The target is a thioesterase family protein from Mycobacteriales.

Target sequence: MVSFFDSQGDQLVAEKLAISPWAPANLSGTGVCGLLARELEGYCPDGFVPARLTADLYQPVLNAPFEMRSTVVRRGSRITVADTALVQDGQDRVRASAIFLTPGAEPPGEVWSPSEELPGPPEGCMSPQGSPPLFKSGDRDWTSDFGANQNADRKITWQSLPPLIAGEPITQFQRAAIMGDATNHLCHWGTEGAGYINADVTVNLSRLPIGYELGLRADNTIASAGISIGAATLYDRTGPVGTCVVTTLSNARRQIDFSTNPLA

Starting binder: MSLAEYMRELKEFEKELKEAFKKIKKGEFKKEDFKNLMKKFLEMVEENQQHDFSKLFEFWKDLLQLNMLLQMAQNGEKDASGFMGFF

In silico complex, binder last:
């Protein structure tokens, strides 16, 4: 059974999925976002649902022991807010905040909402224990071949995540947070690779996902002078779940090239 | 395909990945070798039987790492410190 982390005594040990493939001394962004969600959801009161996670990414998180330092900063009858920091060597590497809300009756009337389709791959193609990510660019079929998706077309990714912690079932908030980390890559993956570094990630949810599968579809990129905003829709097989947004800066000299044939 | 055949394919592919990482350190792993690994990987993924695919997710991460190492070798770079910030 594959997981992001194994538990050894009072410490979490990163497995391959939680280790950065670019810098193995660091945890992956997916692992970090999962840990933030796991810590913050512990502050979710009975009858509330997680509705936002936002993370500020100050420094790479090292593949080494860490502490989480958390506080409830607002506690009301309908809204609770909790903050956390991931700390190593006396420094906050990442800070995050979660909002928890009570569900209720929807107001009467109609507001505009998008009517675009949110496609998914064939049912039954993903394993509940985890599967390689699938990508779809434009009209091309779903594939895990990242080289085939390096193009200028609109991107969607579809994932089934293994557990964050070995021996713990993954929560739906953890699934959403881990998927939110893909927003920068999904929005900024173009013909020459991925050329932006995100400084934050925000995941906004109107509901928790249903099932073990999640899709993320790039909705917009708004770029000027080396600053870009990426926005994406998070959804499951029953429809939209929320939105994800990243604030990014250009790393134009060092794009990550995912093609297998750069000279073809 | 049977679970036994699937498990055998997983073990064989893991060996190929380990050899690829050894070869890339020696400058002996080329882009055509990567294409062959990716093709084999995609063939394993296309199986419709619902075995535990989580090990294939780990192999997918290995292929990402191999892709980055090929890019670094092609550019003459010694480490990835300038590529990603906080990934």
């Amino acid at each position: 059974m594959v997981s992001f982390f194994d538990s050894q005594g009072d410490q979490l040990v990163a497995e391959k999925l939680a280790i950065s493939p670019w810098a193995p001394a660091n945890l992956s962004g997916t692992g970090v976002c999962g840990l933030l969600a796991r810590e913050l959801e512990g502050y979710c009161p009975d009858g509330f649902v997680p509705a936002r996670l936002t993370a500020d990414l100050y420094q790479p998180v090292l593949n080494a022991p860490f502490e989480m330092r958390s506080t409830v900063v607002r506690r009301g009858s309908r809204i609770t807010v909790a903050d956390t920091a991931l700390v190593q060597d006396g420094q906050d590497r990442v800070r995050a905040s979660a909002i928890f809300l009570t569900p209720g009756a929807e107001p009467p009337g109609e507001v505009w909402s998008p009517s675009e389709e949110l496609p998914g791959p064939p049912e039954g193609c993903m394993s509940p224990q985890g599967s390689p990510p699938l990508f779809k660019s434009g009209d091309r079929d779903w594939t895990s071949d990242f080289g085939a998706n390096q193009n200028a077309d609109r991107k969607i990714t579809w994932q089934s995540l293994p557990p964050l912690i070995a021996g713990e079932p993954i929560t739906q908030f953890q699934r959403a947070a881990i998927m939110g980390d893909a927003t920068n890559h999904l929005c900024h993956w173009g013909t020459e690779g991925a050329g932006y570094i995100n400084a934050d990630v925000t995941v906004n949810l109107s509901r928790l996902p249903i099932g073990y599968e999640l899709g993320l579809r790039a909705d917009n990129t708004i770029a000027s002078a080396g600053i870009s905003i990426g926005a994406a829709t998070l959804y499951d097989r029953t429809g939209p779940v929320g939105t994800c947004v990243v604030t990014t800066l250009s790393n134009a000299r060092r794009q990550i090239d995912f093609s297998t044939n750069p000279l073809a | 395909m049977s679970l036994a055949e699937y498990m055998r394919e997983l073990k064989e592919f893991e060996k190929e990945l380990k050899e690829a990482f050894k070869k890339i350190k020696k400058g002996e792993f080329k882009k055509e070798d990567f294409k062959n690994l990716m093709k084999k990987f995609l063939e394993m993924v296309e199986e419709n039987q619902q075995h535990d695919f989580s090990k294939l997710f780990e192999f997918w991460k290995d292929l990402l790492q191999l892709n980055m190492l090929l890019q670094m070798a092609q550019n003459g770079e010694k480490d990835a410190s300038g590529f990603m910030g906080f990934f």

All structures and binding effects described here are computed predictions, not laboratory measurements.

Step 1 makes S54Q, Q65L and G82A in the starting binder, our first reference. S54 touches target V2 and shares a backbone hydrogen bond with target G130, Q65 rests on target P21, and the G82 backbone bonds to target N251. Compared with the reference, this binder shows a large loss of predicted affinity. Q54 bonds instead to the target backbone at V2 and Q129, L65 keeps its contact, and A82 only grazes the target. Losing the original hydrogen bonds may be the cost.

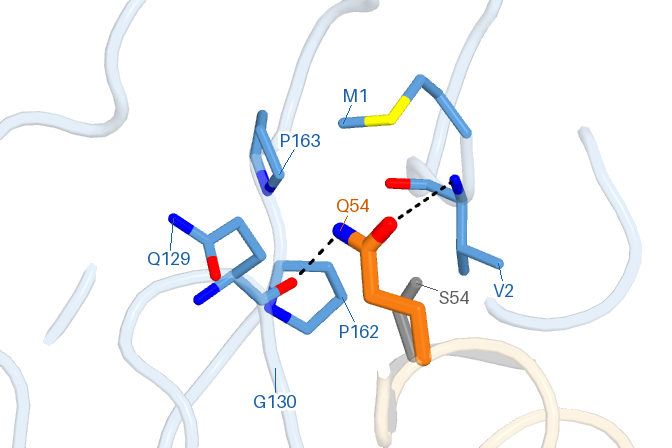
S54Q near target V2, Q129 and G130, with the old side chain gray, the new one orange and target residues blue. Throughout, dashed lines are the polar contacts of just the one model drawn; some don't hold up in repeat predictions, and the text doesn't count them.

Step 2 tries S54W, D62W and G82Q. S54 and G82 bond as before, and D62 forms a salt bridge with target K16. The predicted effect on binding is a large decrease. W54 lies against target M1 and V2, and W62 against target K16, but these contacts probably cannot replace the salt bridge and hydrogen bonds, which all disappear.

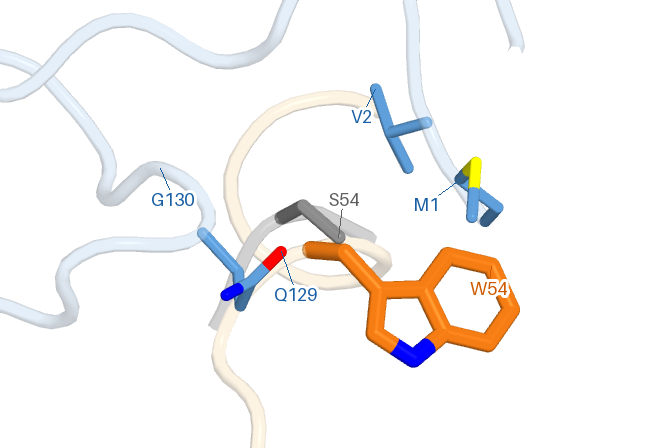
S54W beside target M1, V2, Q129 and G130.

Step 3 combines K61H, D62E and N67R. K61 touches target K16, L17 and P21, bonding to the L17 backbone, while D62 pairs with target K16. N67 touches target F146 and F258 and bonds to the target's D257 backbone. With these changes, predicted binding improves, and this design becomes the reference. H61 bonds to the target backbone at K16 and I19, and E62 keeps the salt bridge. R67 retains the backbone bond, adds another at target S259, and pairs its positive charge with target D257. That pairing is a plausible benefit, though no change is tested alone.

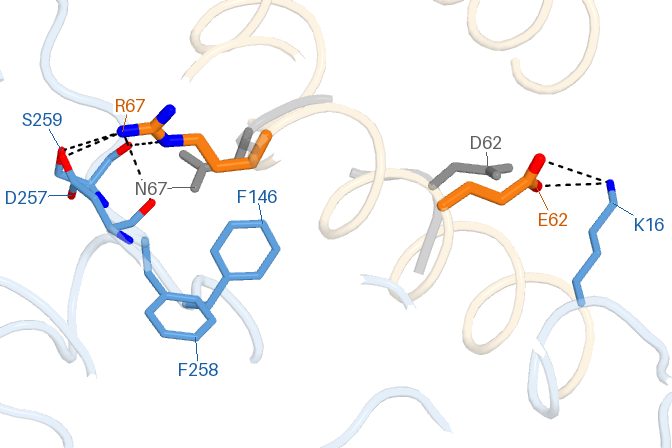
N67R and D62E with target K16, F146, D257 and S259.

Step 4 makes E62D, L64K and R67Y. E62 pairs with target K16, L64 sits among target P21, F146 and F258, and R67 holds target D257. Against the reference, modelled affinity falls sharply. D62 keeps its salt bridge, but K64 brings a charge against target W22 and F146, and Y67 loses arginine's polar bonds. Both look costly, since a charge in greasy surroundings gives up water for little in return.

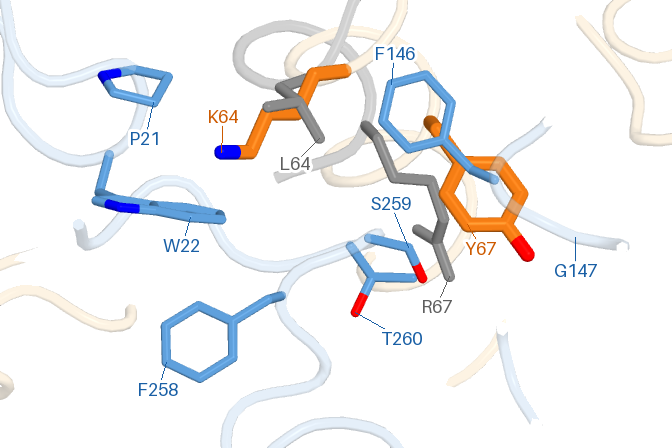
R67Y and L64K among target W22, F146, F258 and S259.

Step 5 tests S54E, F57H and H61F. S54 bonds to target G130, F57 nestles among target L17, S131, P132, P133, L161 and P162, and H61 bonds to the target backbone. The computed result is a decrease in binding. E54 keeps its backbone bond and H57 most of the ring contacts, but F61 cannot make histidine's hydrogen bonds. That loss, or a more polar ring at 57, may be responsible.

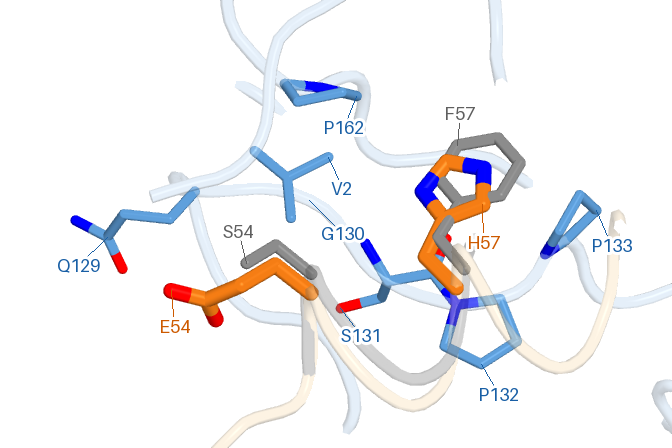
F57H and S54E along target V2, G130, S131 and P132.

Step 6 pairs R67E with F86S. R67 bridges to target D257, and F86 touches target W22, I197, N251 and I256. With this pair, predicted binding weakens. The binder shifts, E67 touches only target F146, and S86 hydrogen-bonds to target D181. Reversing the charge and removing a hydrophobic ring could each contribute.

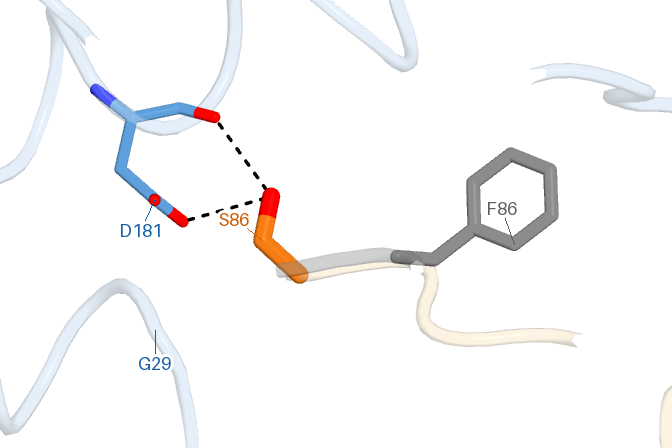
F86S near target G29 and D181, with the old binder overlaid on the new pose.

Step 7 introduces D52S, K55M and F57D. D52 touches target Q129, K55 lies near the like charge of target K16, and F57 occupies its proline-rich pocket. Relative to the reference, the binder loses much predicted affinity. S52 and M55 hardly reach the target. D57 bonds to target Q159 but loses target P133, L161 and P162, suggesting that a small acid suits this pocket poorly.

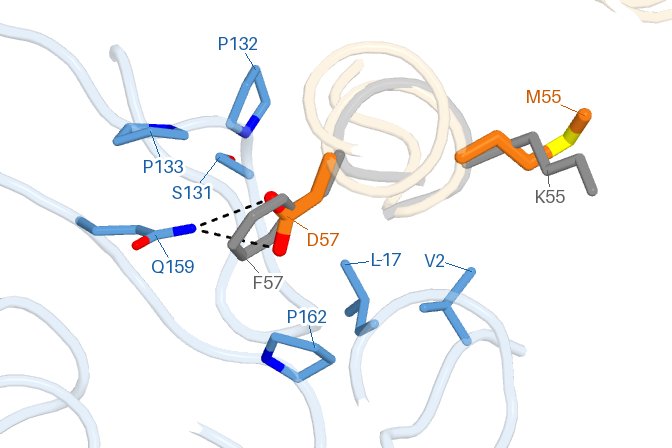
F57D and K55M with target V2, L17, P132 and Q159.

Step 8 makes F57V, E62F and Q71L. F57 fills the pocket, E62 pairs with target K16, and Q71 bonds to the target backbone at Q255 and D257. The expected effect on binding is a steep decrease. The binder moves, V57 reaches less of the pocket, F62 trades the salt bridge for packing, and L71 has no lasting contact. Several anchors probably fail together.

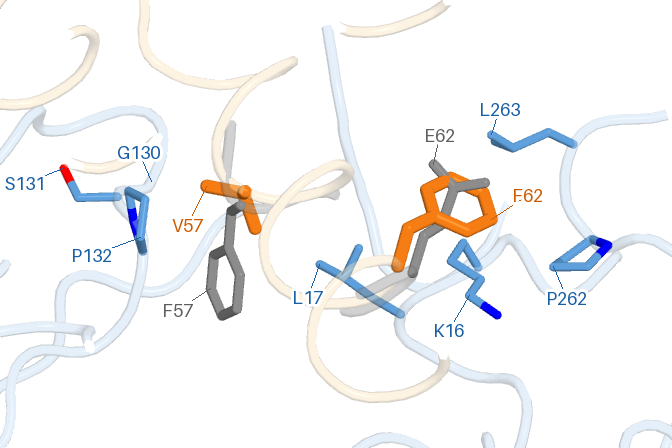
F57V and E62F near target K16, L17, P132 and P262.

Step 9 tries E14D and E58A. E14 only brushes target K16, while E58 lies against target V2 and K16. With these changes, modelled binding weakens. D14 stays peripheral, and A58 merely grazes target L17, so the shorter side chain at 58 is the likelier cause.

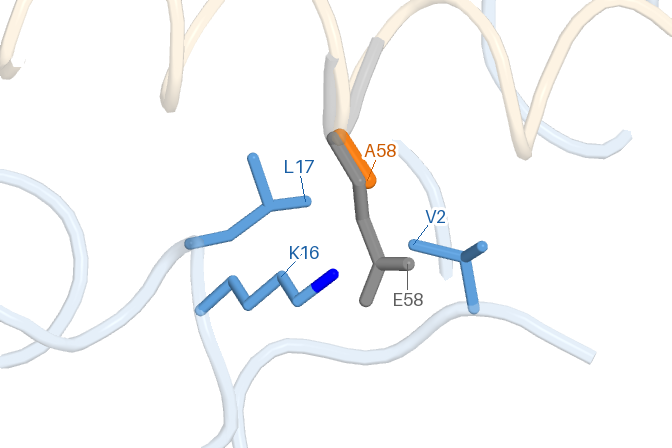
E58A beside target V2, K16 and L17.

Step 10 combines F57N, Q71S and N75E. F57 and Q71 hold the pocket and target backbone respectively, while N75 skims target R254. Compared with the reference, predicted affinity drops greatly. N57 retains only target S131 and P132, and S71 and E75 scarcely make contact. An underfilled pocket and lost hydrogen bonds could explain this.

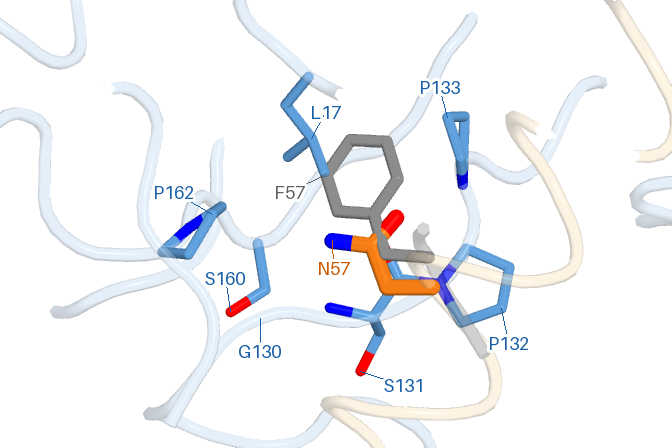
F57N among target L17, S131, P132 and P162.

Step 11 makes L42F, Q65E and F86W. L42 touches target S144 and D145, Q65 target P21, and F86 the patch around target W22 and I197. The prediction for binding is a decrease. F42 keeps leucine's partners, and E65 pairs with target K16 as E62 loses that bridge. W86 keeps target W22 but otherwise meets target G29 and D181, perhaps because the larger ring fits the old site less well.

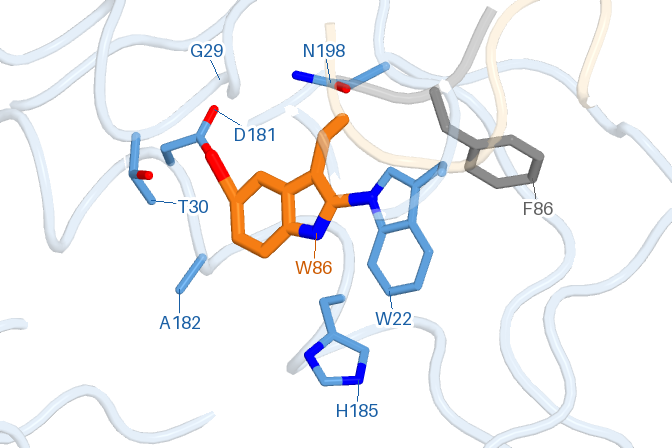
F86W with target W22, G29 and D181.

Step 12 tests L56I, L64M and R67K. L56 touches target P132, L64 the patch around target F146, and R67 target D257 and S259. With these substitutions, computed binding weakens. I56 and M64 preserve their contacts, whereas K67 bonds to target S259 but loses D257. Positive charge alone seems insufficient, and arginine's reach and branched tip may matter.

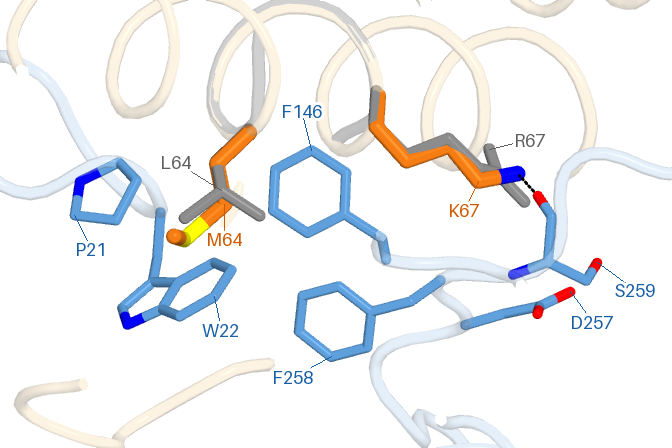
R67K and L64M near target W22, F146, D257 and S259.

Step 13 introduces L10I, F57Y and G85D. L10 has no stable target contact, F57 sits in its pocket, and G85 brushes target I197. Against the reference, predicted affinity is about the same, and the changes are not kept. I10 stays off the interface, D85 meets target I197, and Y57 keeps nearly all the pocket contacts. The pocket apparently accepts either six-membered aromatic ring.

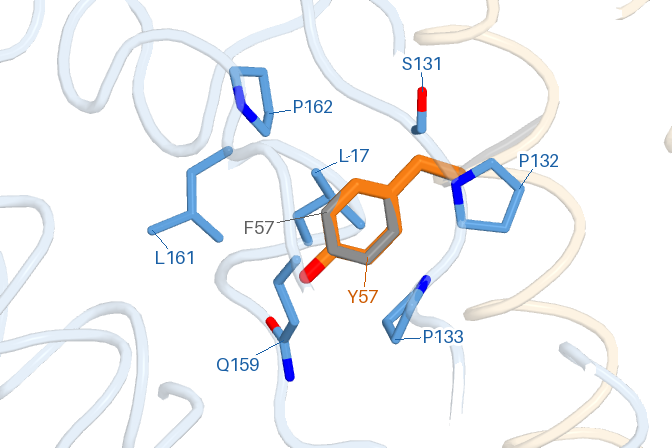
F57Y among target L17, P132, P133 and P162.

Step 14 pairs E32V with E58W. E32 grazes target P262, and E58 touches target V2 and K16. The modelled effect on binding is a decrease. V32 makes no lasting contact and W58 keeps the same partners, so contacts explain little. An acid may simply be preferable near the target's lysine.

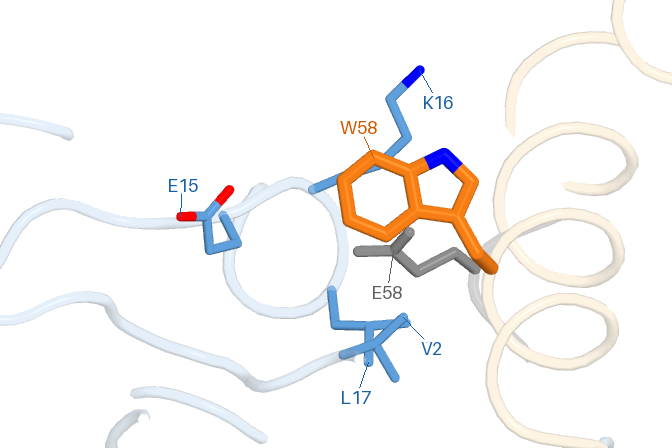
E58W beside target V2, E15, K16 and L17.

Step 15 makes F53L and M84W. F53 rests on target S131 and P132, while M84 only skims target A23, N26 and P60. With this pair, predicted binding improves, giving a new reference. L53 touches target S127 and S131 and bonds through its backbone to S127, W84 settles on target P60, and binder Q49 meets target C125. Better seating of either binder loop could account for the gain.

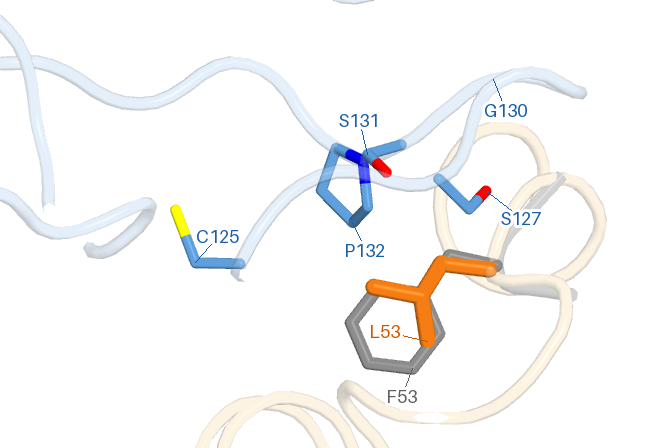
F53L with target C125, S127, S131 and P132.

Step 16 tries L56V, E58W and Q74R. L56 touches target P132, E58 touches target V2 and K16, and Q74 has no regular partner. Compared with the new reference, the binder loses predicted affinity. V56 keeps its contact, W58 retains only target K16, and R74 brushes target A264. Replacing E58 again accompanies a loss, which suggests that it matters without isolating it.

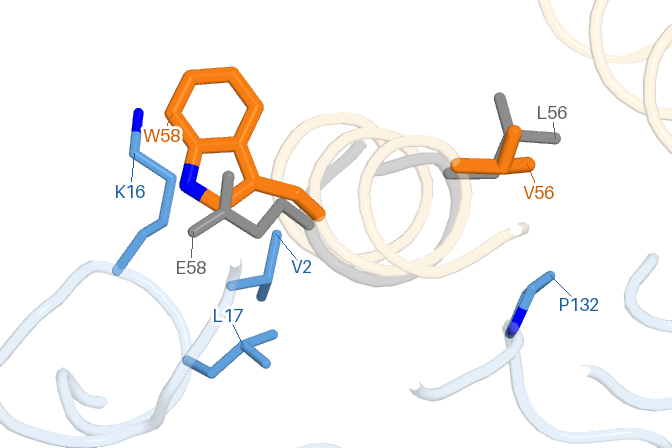
E58W and L56V near target V2, K16 and P132.

The best design comes from step 15 and carries F53L, K61H, D62E, N67R and M84W: MSLAEYMRELKEFEKELKEAFKKIKKGEFKKEDFKNLMKKFLEMVEENQQHDLSKLFEFWHELLQLRMLLQMAQNGEKDASGFWGFF

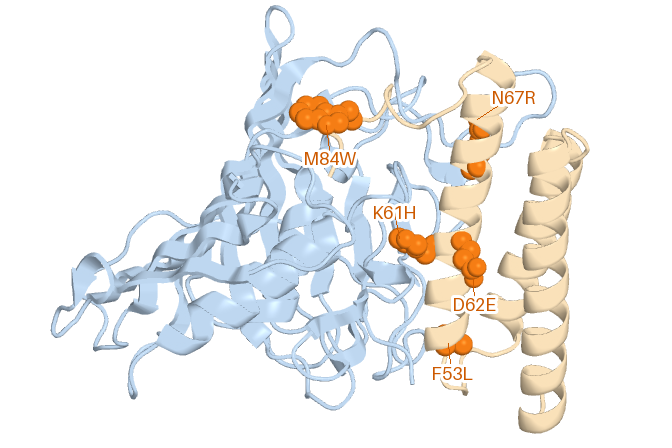
The final complex, with the target pale blue, the binder pale orange and side chains that differ from the start as orange spheres.

The predictions favor a binder whose third helix presents a hydrophobic face: phenylalanine or tyrosine at 57 for the pocket around target P132, and leucine at 64 against target F146 and F258. Binder W60 lies between these patches, though it is never varied. Around this core they favor serine at 54, histidine at 61 and glutamine at 71 for bonds to the target backbone, glutamates at 58 and 62 near target K16, and arginine at 67 for target D257. In the binder's loops, they favor leucine at 53 together with tryptophan at 84, glycine at 82 and phenylalanine at 86.

They disfavor small or strongly polar residues at 57, lysine at 64, and the tested replacements of binder S54, E58, R67, Q71, G82 and F86. Because every step changes several residues, each preference for a single position remains an inference.